Interviewer: This site on a bacterial Suppressor of fused-like domain-containing protein mixes acidic side chains with aromatic rings and an exposed strand. A binder has to cover the greasy patches while compensating polar groups for the water they lose.

The target sequence is: MAQPDSTDEESWEAWWDDRLVAMVSVLGNHDGQVSHSPVPFEFGYDAGGRADVVHFREHVAGVVYATCELIGCDEQVKNSLGNYELAICHRGTERWGAELISRLAYYTLEAQLEPGSTMDLGPAVRPGSAITAFLFVEFGRFRVRDRAAGLLLCIGITADELAHCRNHRRAEVEAALISKGVYPFTDLERGSVFV

The starting design, an 88-residue minibinder, is: MEEKLEELKKKLEENGFDDAEEIVNALREYIADPAKSKEAMNKLADKPLQVSKFPTHRLIRSFLKKQGLLKEFLEFMKERSKEQGIFN

Computed backbone of the complex, before any changes:
């Protein structure tokens, strides 16, 4: 039986593979590529560690980037999905989201993120972009080794959209993102859906 | 140890790691003095993520395990993170 201890290489590889199989069942095949750091996730945020990020090109008209380090990690603060990986979608060749979720993974070890949560990105904002926050939404549910698990989608939103979400108008923001063809993508070049 | 670091460097280069020498230098610093390696490791992590073919992204982790360093290194870095207030 695989162990949850990250220093047991067989257990670590087995969990990594089980996450991948589960995500493939929801997102379709991965493209065989992994975005990663030389500094593994287990080394910690301050040491420069990053979560591995797998690329999926069959689920959306673009790329789904998803972390592959969190499900099975007892240190993650579970949400209504159970353990979960972070996901973000981009059109074209954008990689900003992969970079960000690889670090945001550490936040999930300290705080709960639910579908419907929002986060002001602060210094993580790309200069010149109107995208300054995330809205988190459910993106998939599945099981890994009899544990409830899922994908939590990060959607880049503007400050105006964040303000709407925090003023009890999240459903309006979600509906507009869908109707304007933004959902499920983060588009660093867009403005607010309300202009 | 130097011989093993050179073997790792060669494997990284063969598998498309553009920063193989920088990675090996950072590990060399860790082996000599873990406290000095944090800055070098952070410098590596400030670079854009690398894209590798599954499963070659595991080469560095596999090296650390093979040398018996993985558990100790992970524990060191985890304790350093707590001391520097990652949870403040």

Designer: The structures and binding changes we discuss are all computational predictions, not observations.

Interviewer: The first trial is R58V, in the binder's fourth helix. R58 rests against target W12 and E13 and forms salt bridges with E13 and D17. What is predicted for binding?

Designer: Decline. Valine keeps only the W12 contact. A short, uncharged side chain cannot pair with the acids, which probably explains the loss.

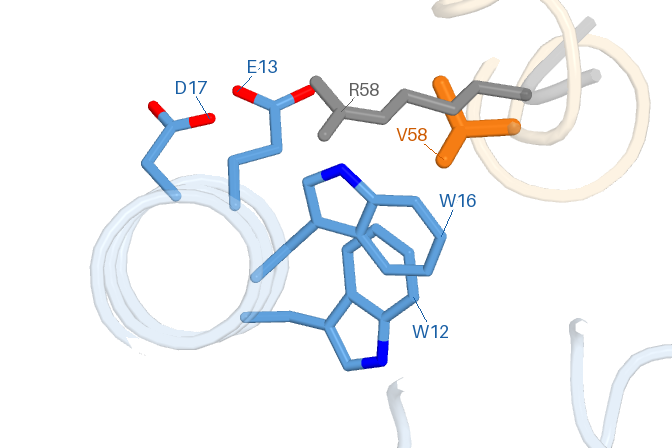
R58V beside target W12, E13, W16 and D17, with the old side chain gray, the new one orange and target residues blue. Only one of the repeated predictions is pictured each time, with dashes for its possible hydrogen bonds; only those that persist from model to model count as bonds in the text.

Interviewer: S52M changes the binder's strand. S52 pairs its backbone with target V34, and both touches and hydrogen-bonds to H36. Is the mutation favourable?

Designer: No, it is predicted to be unfavourable. Methionine keeps the backbone pairing and still touches H36, but that hydrogen bond disappears. The small hydroxyl seems more useful here than hydrophobic bulk.

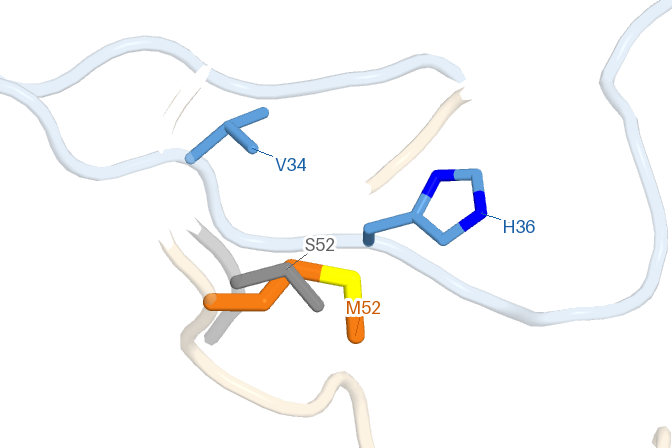
S52M with target V34 and H36.

Interviewer: Binder H57, in the fourth helix, nestles against target W16, V34 and H36. Characterise the effect of H57F.

Designer: Unfavourable: predicted binding suffers. Phenylalanine finds no lasting contact, so an aromatic ring alone appears insufficient. Histidine's size or polarity may matter.

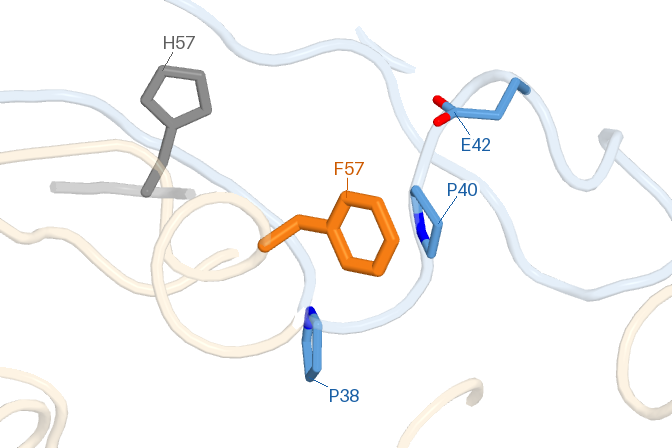
H57F, with the old binder overlaid on the new pose, near target P38, P40 and E42.

Interviewer: Take L49Q+I60N+K65F. Binder loop residue L49 contacts target S35, H36, S37, R50, E99 and S102. In the fourth helix, I60 touches target P38 and K65 touches E9. Does binding get worse or better?

Designer: Worse, the prediction says. Q49 hydrogen-bonds to the backbone of target A98 and E99, but its packing shrinks to S35 and E99. N60 adds a hydrogen bond to the P38 backbone, and F65 stays against E9. The new bonds may not repay the lost packing, though no single mutation can be blamed.

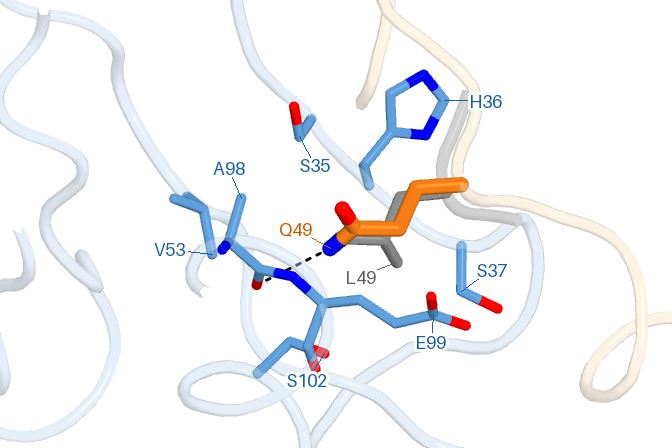
L49Q among target S35, H36, S37, A98 and E99.

Interviewer: K65H also replaces the binder lysine lying against target E9. What do you predict for complex formation?

Designer: It is predicted to be favoured, and K65H enters the running best. Histidine touches target T7, E9 and W12 and hydrogen-bonds to E42 and the T7 backbone. Its ring plausibly helps by combining packing with polar bonding.

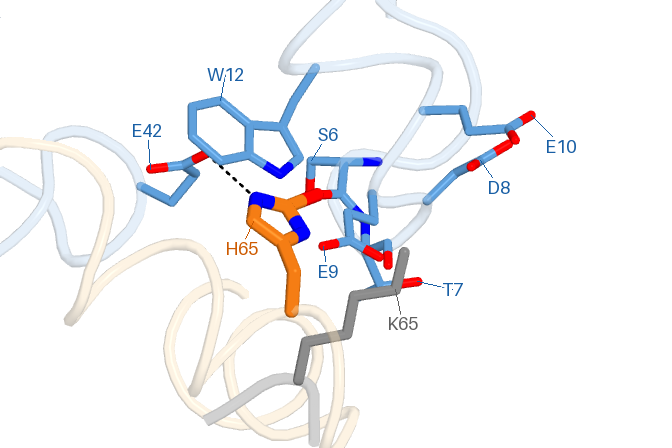
K65H with target T7, E9, W12 and E42.

Interviewer: T56S+H57P+R61K alters the fourth helix. T56 has no stable partner, and H57 meets target W16, V34 and H36. Binder R61 touches target W12 and P40 and forms salt bridges with E42, D52 and E69. Could this weaken the interaction?

Designer: Yes, it is expected to weaken it greatly. The binder shifts, P57 contacts V34 and D52, and K61 keeps only E42 as a salt-bridge partner. Proline may distort the helix, but this trial cannot separate the causes.

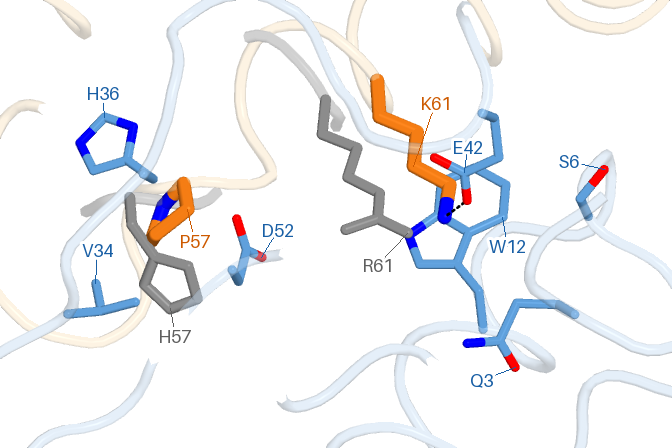
R61K and H57P with target W12, V34, H36, E42 and D52.

Interviewer: H57R+K71E replaces that same histidine and a fifth-helix lysine touching target T7. Briefly, what is the binding consequence?

Designer: A large predicted decline. In an altered pose, R57 retains only target W16, and E71 has no stable contact. Arginine may fit the histidine's space poorly, and an added acid may be unwelcome on this acidic target.

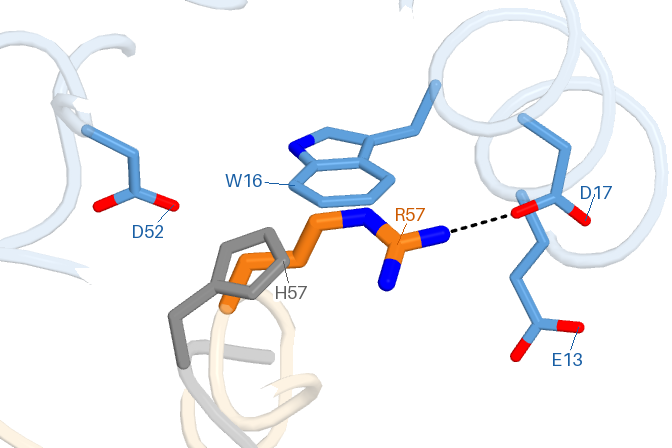
H57R, with the old binder overlaid on the new pose, near target E13, W16, D17 and D52.

Interviewer: Consider L49W+R61M+F73E. Binder L49 lies between target H36 and E99, R61 pairs with target E42, D52 and E69, and F73, in the fifth helix, meets target F43. Is this a favourable change?

Designer: No, strongly unfavourable in the model. W49 reaches further, to target V53 and A98, but M61 forms no salt bridges, E73 leaves F43, and binder H57 loses its contacts. The extra tryptophan packing apparently cannot offset those losses.

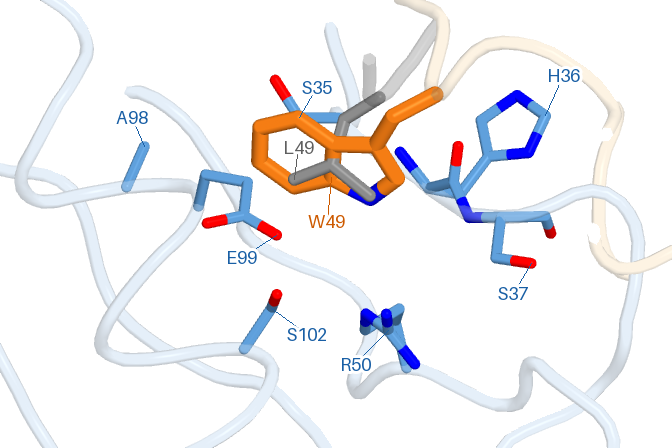
L49W among target S35, H36, S37, R50, A98 and E99.

Interviewer: Characterise H57M+R80Y. The histidine sits against target W16, V34 and H36, while R80, in the binder's fifth helix, only grazes target D46.

Designer: Unfavourable: computed binding suffers badly. M57 turns to target W12, P40 and E42, and Y80 meets A47. The binder shifts, and its F54 lets go of target W16 and G32. This suggests that histidine helps set the pose, although R80Y may contribute.

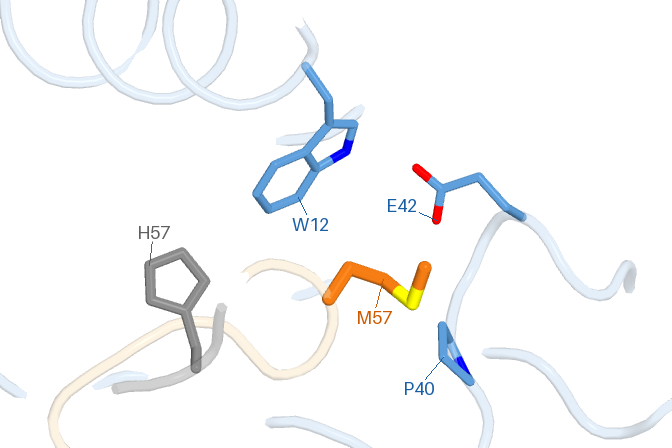
H57M, with the old binder overlaid on the new pose, near target W12, P40 and E42.

Interviewer: R61Y+H65K replaces the arginine paired with target E42, D52 and E69, and the histidine bonded to target T7 and E42. Worse or better?

Designer: Far worse, by prediction. The pose changes, Y61 lies against target T7, P40 and E42 without salt bridges, and K65 just brushes D8 and E9. Removing a positive charge from the acidic cluster is a likely cost.

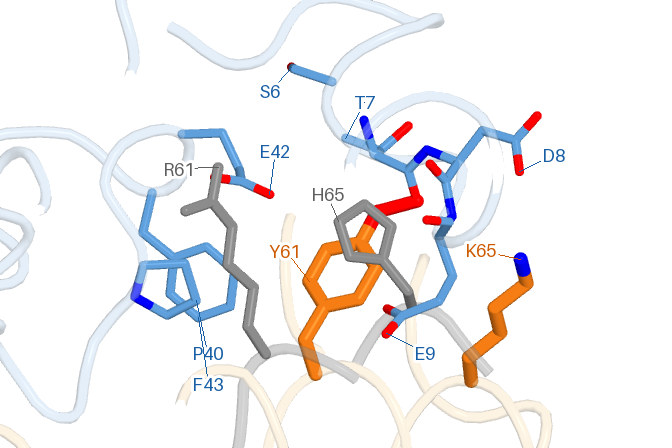
R61Y and H65K with target T7, D8, E9, P40 and E42.

Interviewer: L49A+S52V changes the leucine between target H36 and E99 and the serine bonded to target V34 and H36. Predict the effect on complex formation.

Designer: It is predicted to be heavily disfavoured. A49 touches only H36, V52 keeps its backbone pairing but loses the H36 hydrogen bond, and the binder moves. Both losses probably loosen its hold on the target strand.

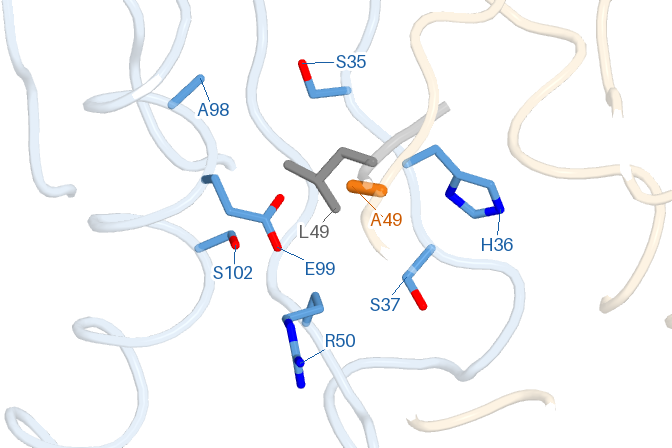
L49A among target S35, H36, S37, R50 and E99.

Interviewer: In R61K+H65K+L74I, binder R61 again starts at the acidic cluster and H65 at target T7, E9, W12 and E42. L74, in the fifth helix, skims target S6 and E42. Could this weaken the interaction?

Designer: Unlikely; it is predicted to strengthen it, and this becomes the running best. K61 touches W12 and forms salt bridges with E42 and E69. K65 also meets W12, I74 grazes target E75, and binder F73 gains target F41. Lysine preserves the charge that tyrosine removes at 61, which may explain why it is tolerated, but the contacts do not clearly explain the gain.

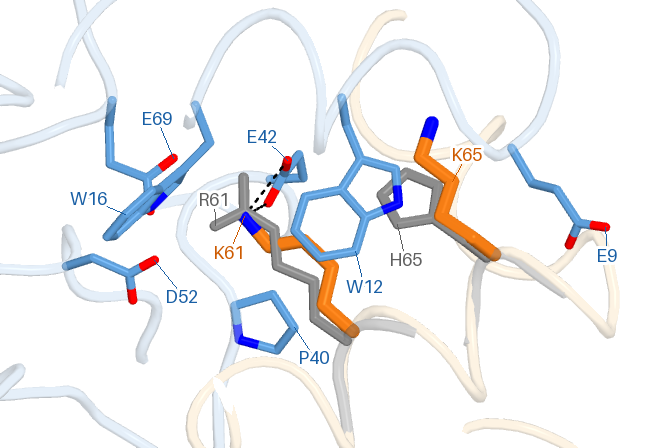
R61K and H65K with target E9, W12, E42, D52 and E69.

Interviewer: Now F54S+M77E+S81A. Binder loop residue F54 leans on target W16 and shares a backbone hydrogen bond with G32. In the fifth helix, M77 touches target Y106 and L109, and S81 skims E110. Your brief verdict on binding?

Designer: A steep predicted decline. The binder repositions, with S54 grazing target V34, E77 against F43, and A81 against D46 and A47. Losing the ring could hurt, as could putting a charge where methionine has hydrophobic partners.

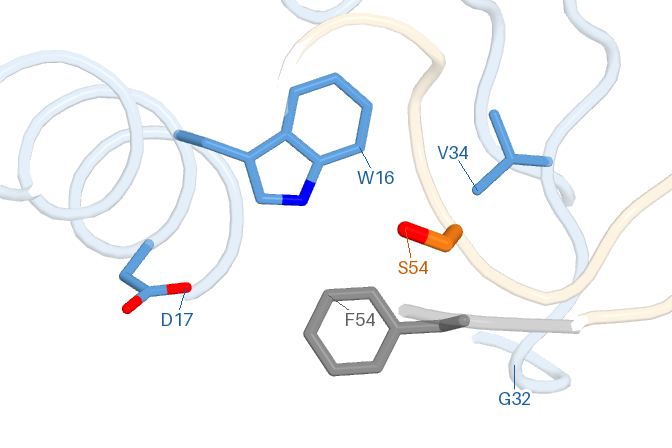
F54S with target W16, D17, G32 and V34.

Interviewer: T56S alone changes a fourth-helix threonine with no persistent target contact. Is that favourable?

Designer: No, it is predicted to be very unfavourable. S56 scarcely reaches target W12, yet the pose shifts, and binder Y30 and M41 lose target F43. The local contacts do not explain so large an effect.

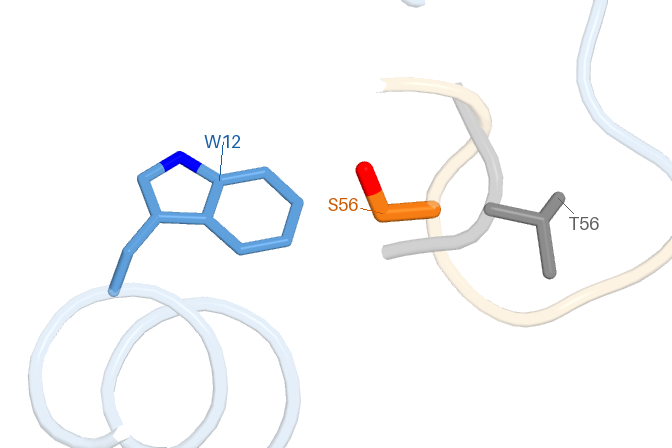
T56S, with the old binder overlaid on the new pose, near target W12.

Interviewer: Characterise H57P alone, where the histidine still meets target W16, V34 and H36.

Designer: Unfavourable: modelled binding suffers greatly. Proline holds no stable contact, and the binder shifts. It lacks both histidine's imidazole and a backbone NH, so packing and helix geometry may both suffer. Either this or T56S could account for the earlier T56S+H57P+R61K result.

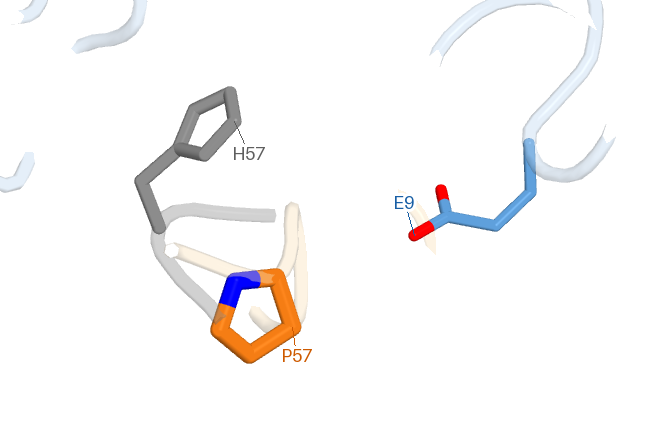
H57P, with the old binder overlaid on the new pose, near target E9.

Interviewer: F54S+S81A replaces the phenylalanine at target W16 and G32 and the serine skimming target E110. Does binding get worse or better?

Designer: Better, the prediction says, and both join the running best. S54 only brushes target V34 and H36, while A81 meets A47. In the shifted pose, binder D19 hydrogen-bonds to target H36, and the backbones of binder A45 and K47 bond to target R50, so the gain may come from repositioning. This variant differs from F54S+M77E+S81A only at 77, which points to glutamate as the damaging change there.

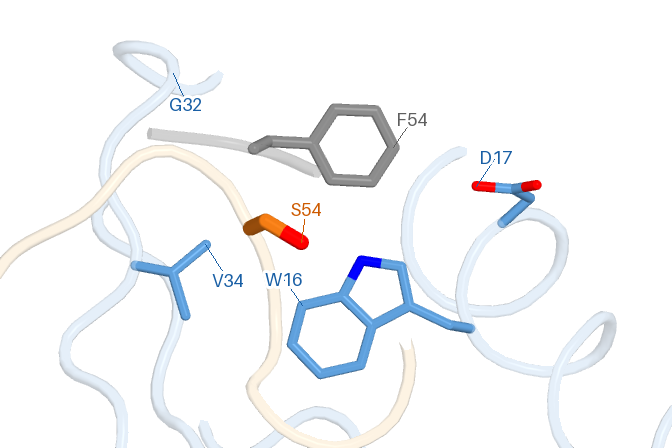
F54S beside target W16, D17, G32 and V34.

Interviewer: Which design is best overall?

Designer: That one. It carries F54S+R61K+L74I+S81A, with position 65 back at lysine. It is predicted to bind far better than the start, and its interface is modelled with confidence.

Its sequence is: MEEKLEELKKKLEENGFDDAEEIVNALREYIADPAKSKEAMNKLADKPLQVSKSPTHRLIKSFLKKQGLLKEFIEFMKERAKEQGIFN

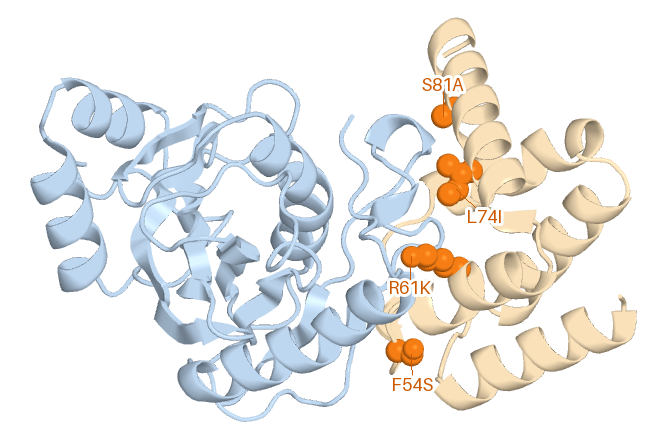
The whole final complex, with the target pale blue, the binder pale orange and side chains that differ from the start as orange spheres.

Interviewer: What does this target want from a binder?

Designer: The predictions favour a short binder strand, with Q50 and S52 pairing their backbones with target H36 and V34. Serine at 52 adds a hydrogen bond, and leucine at 49 fills the space beside target E99.

In the binder's fourth helix, they favour threonine at 56, which ends up against target S37, P38 and P40, and histidine at 57, against target W16. Positive side chains at 58 and 61 suit target D17 and E42, while 65 can be histidine or lysine, depending on the other mutations present. Hydrophobic binder residues L64, L70, F73 and I74 cover target F43, and M77 and A81 cover target A47.

The predictions argue against replacing binder T56 or H57, giving up the hydroxyl at 52 or the charge at 58, and putting an acid at 77. Replacing L49 or removing the charge at 61 also looks costly, though that evidence comes only from combined mutations.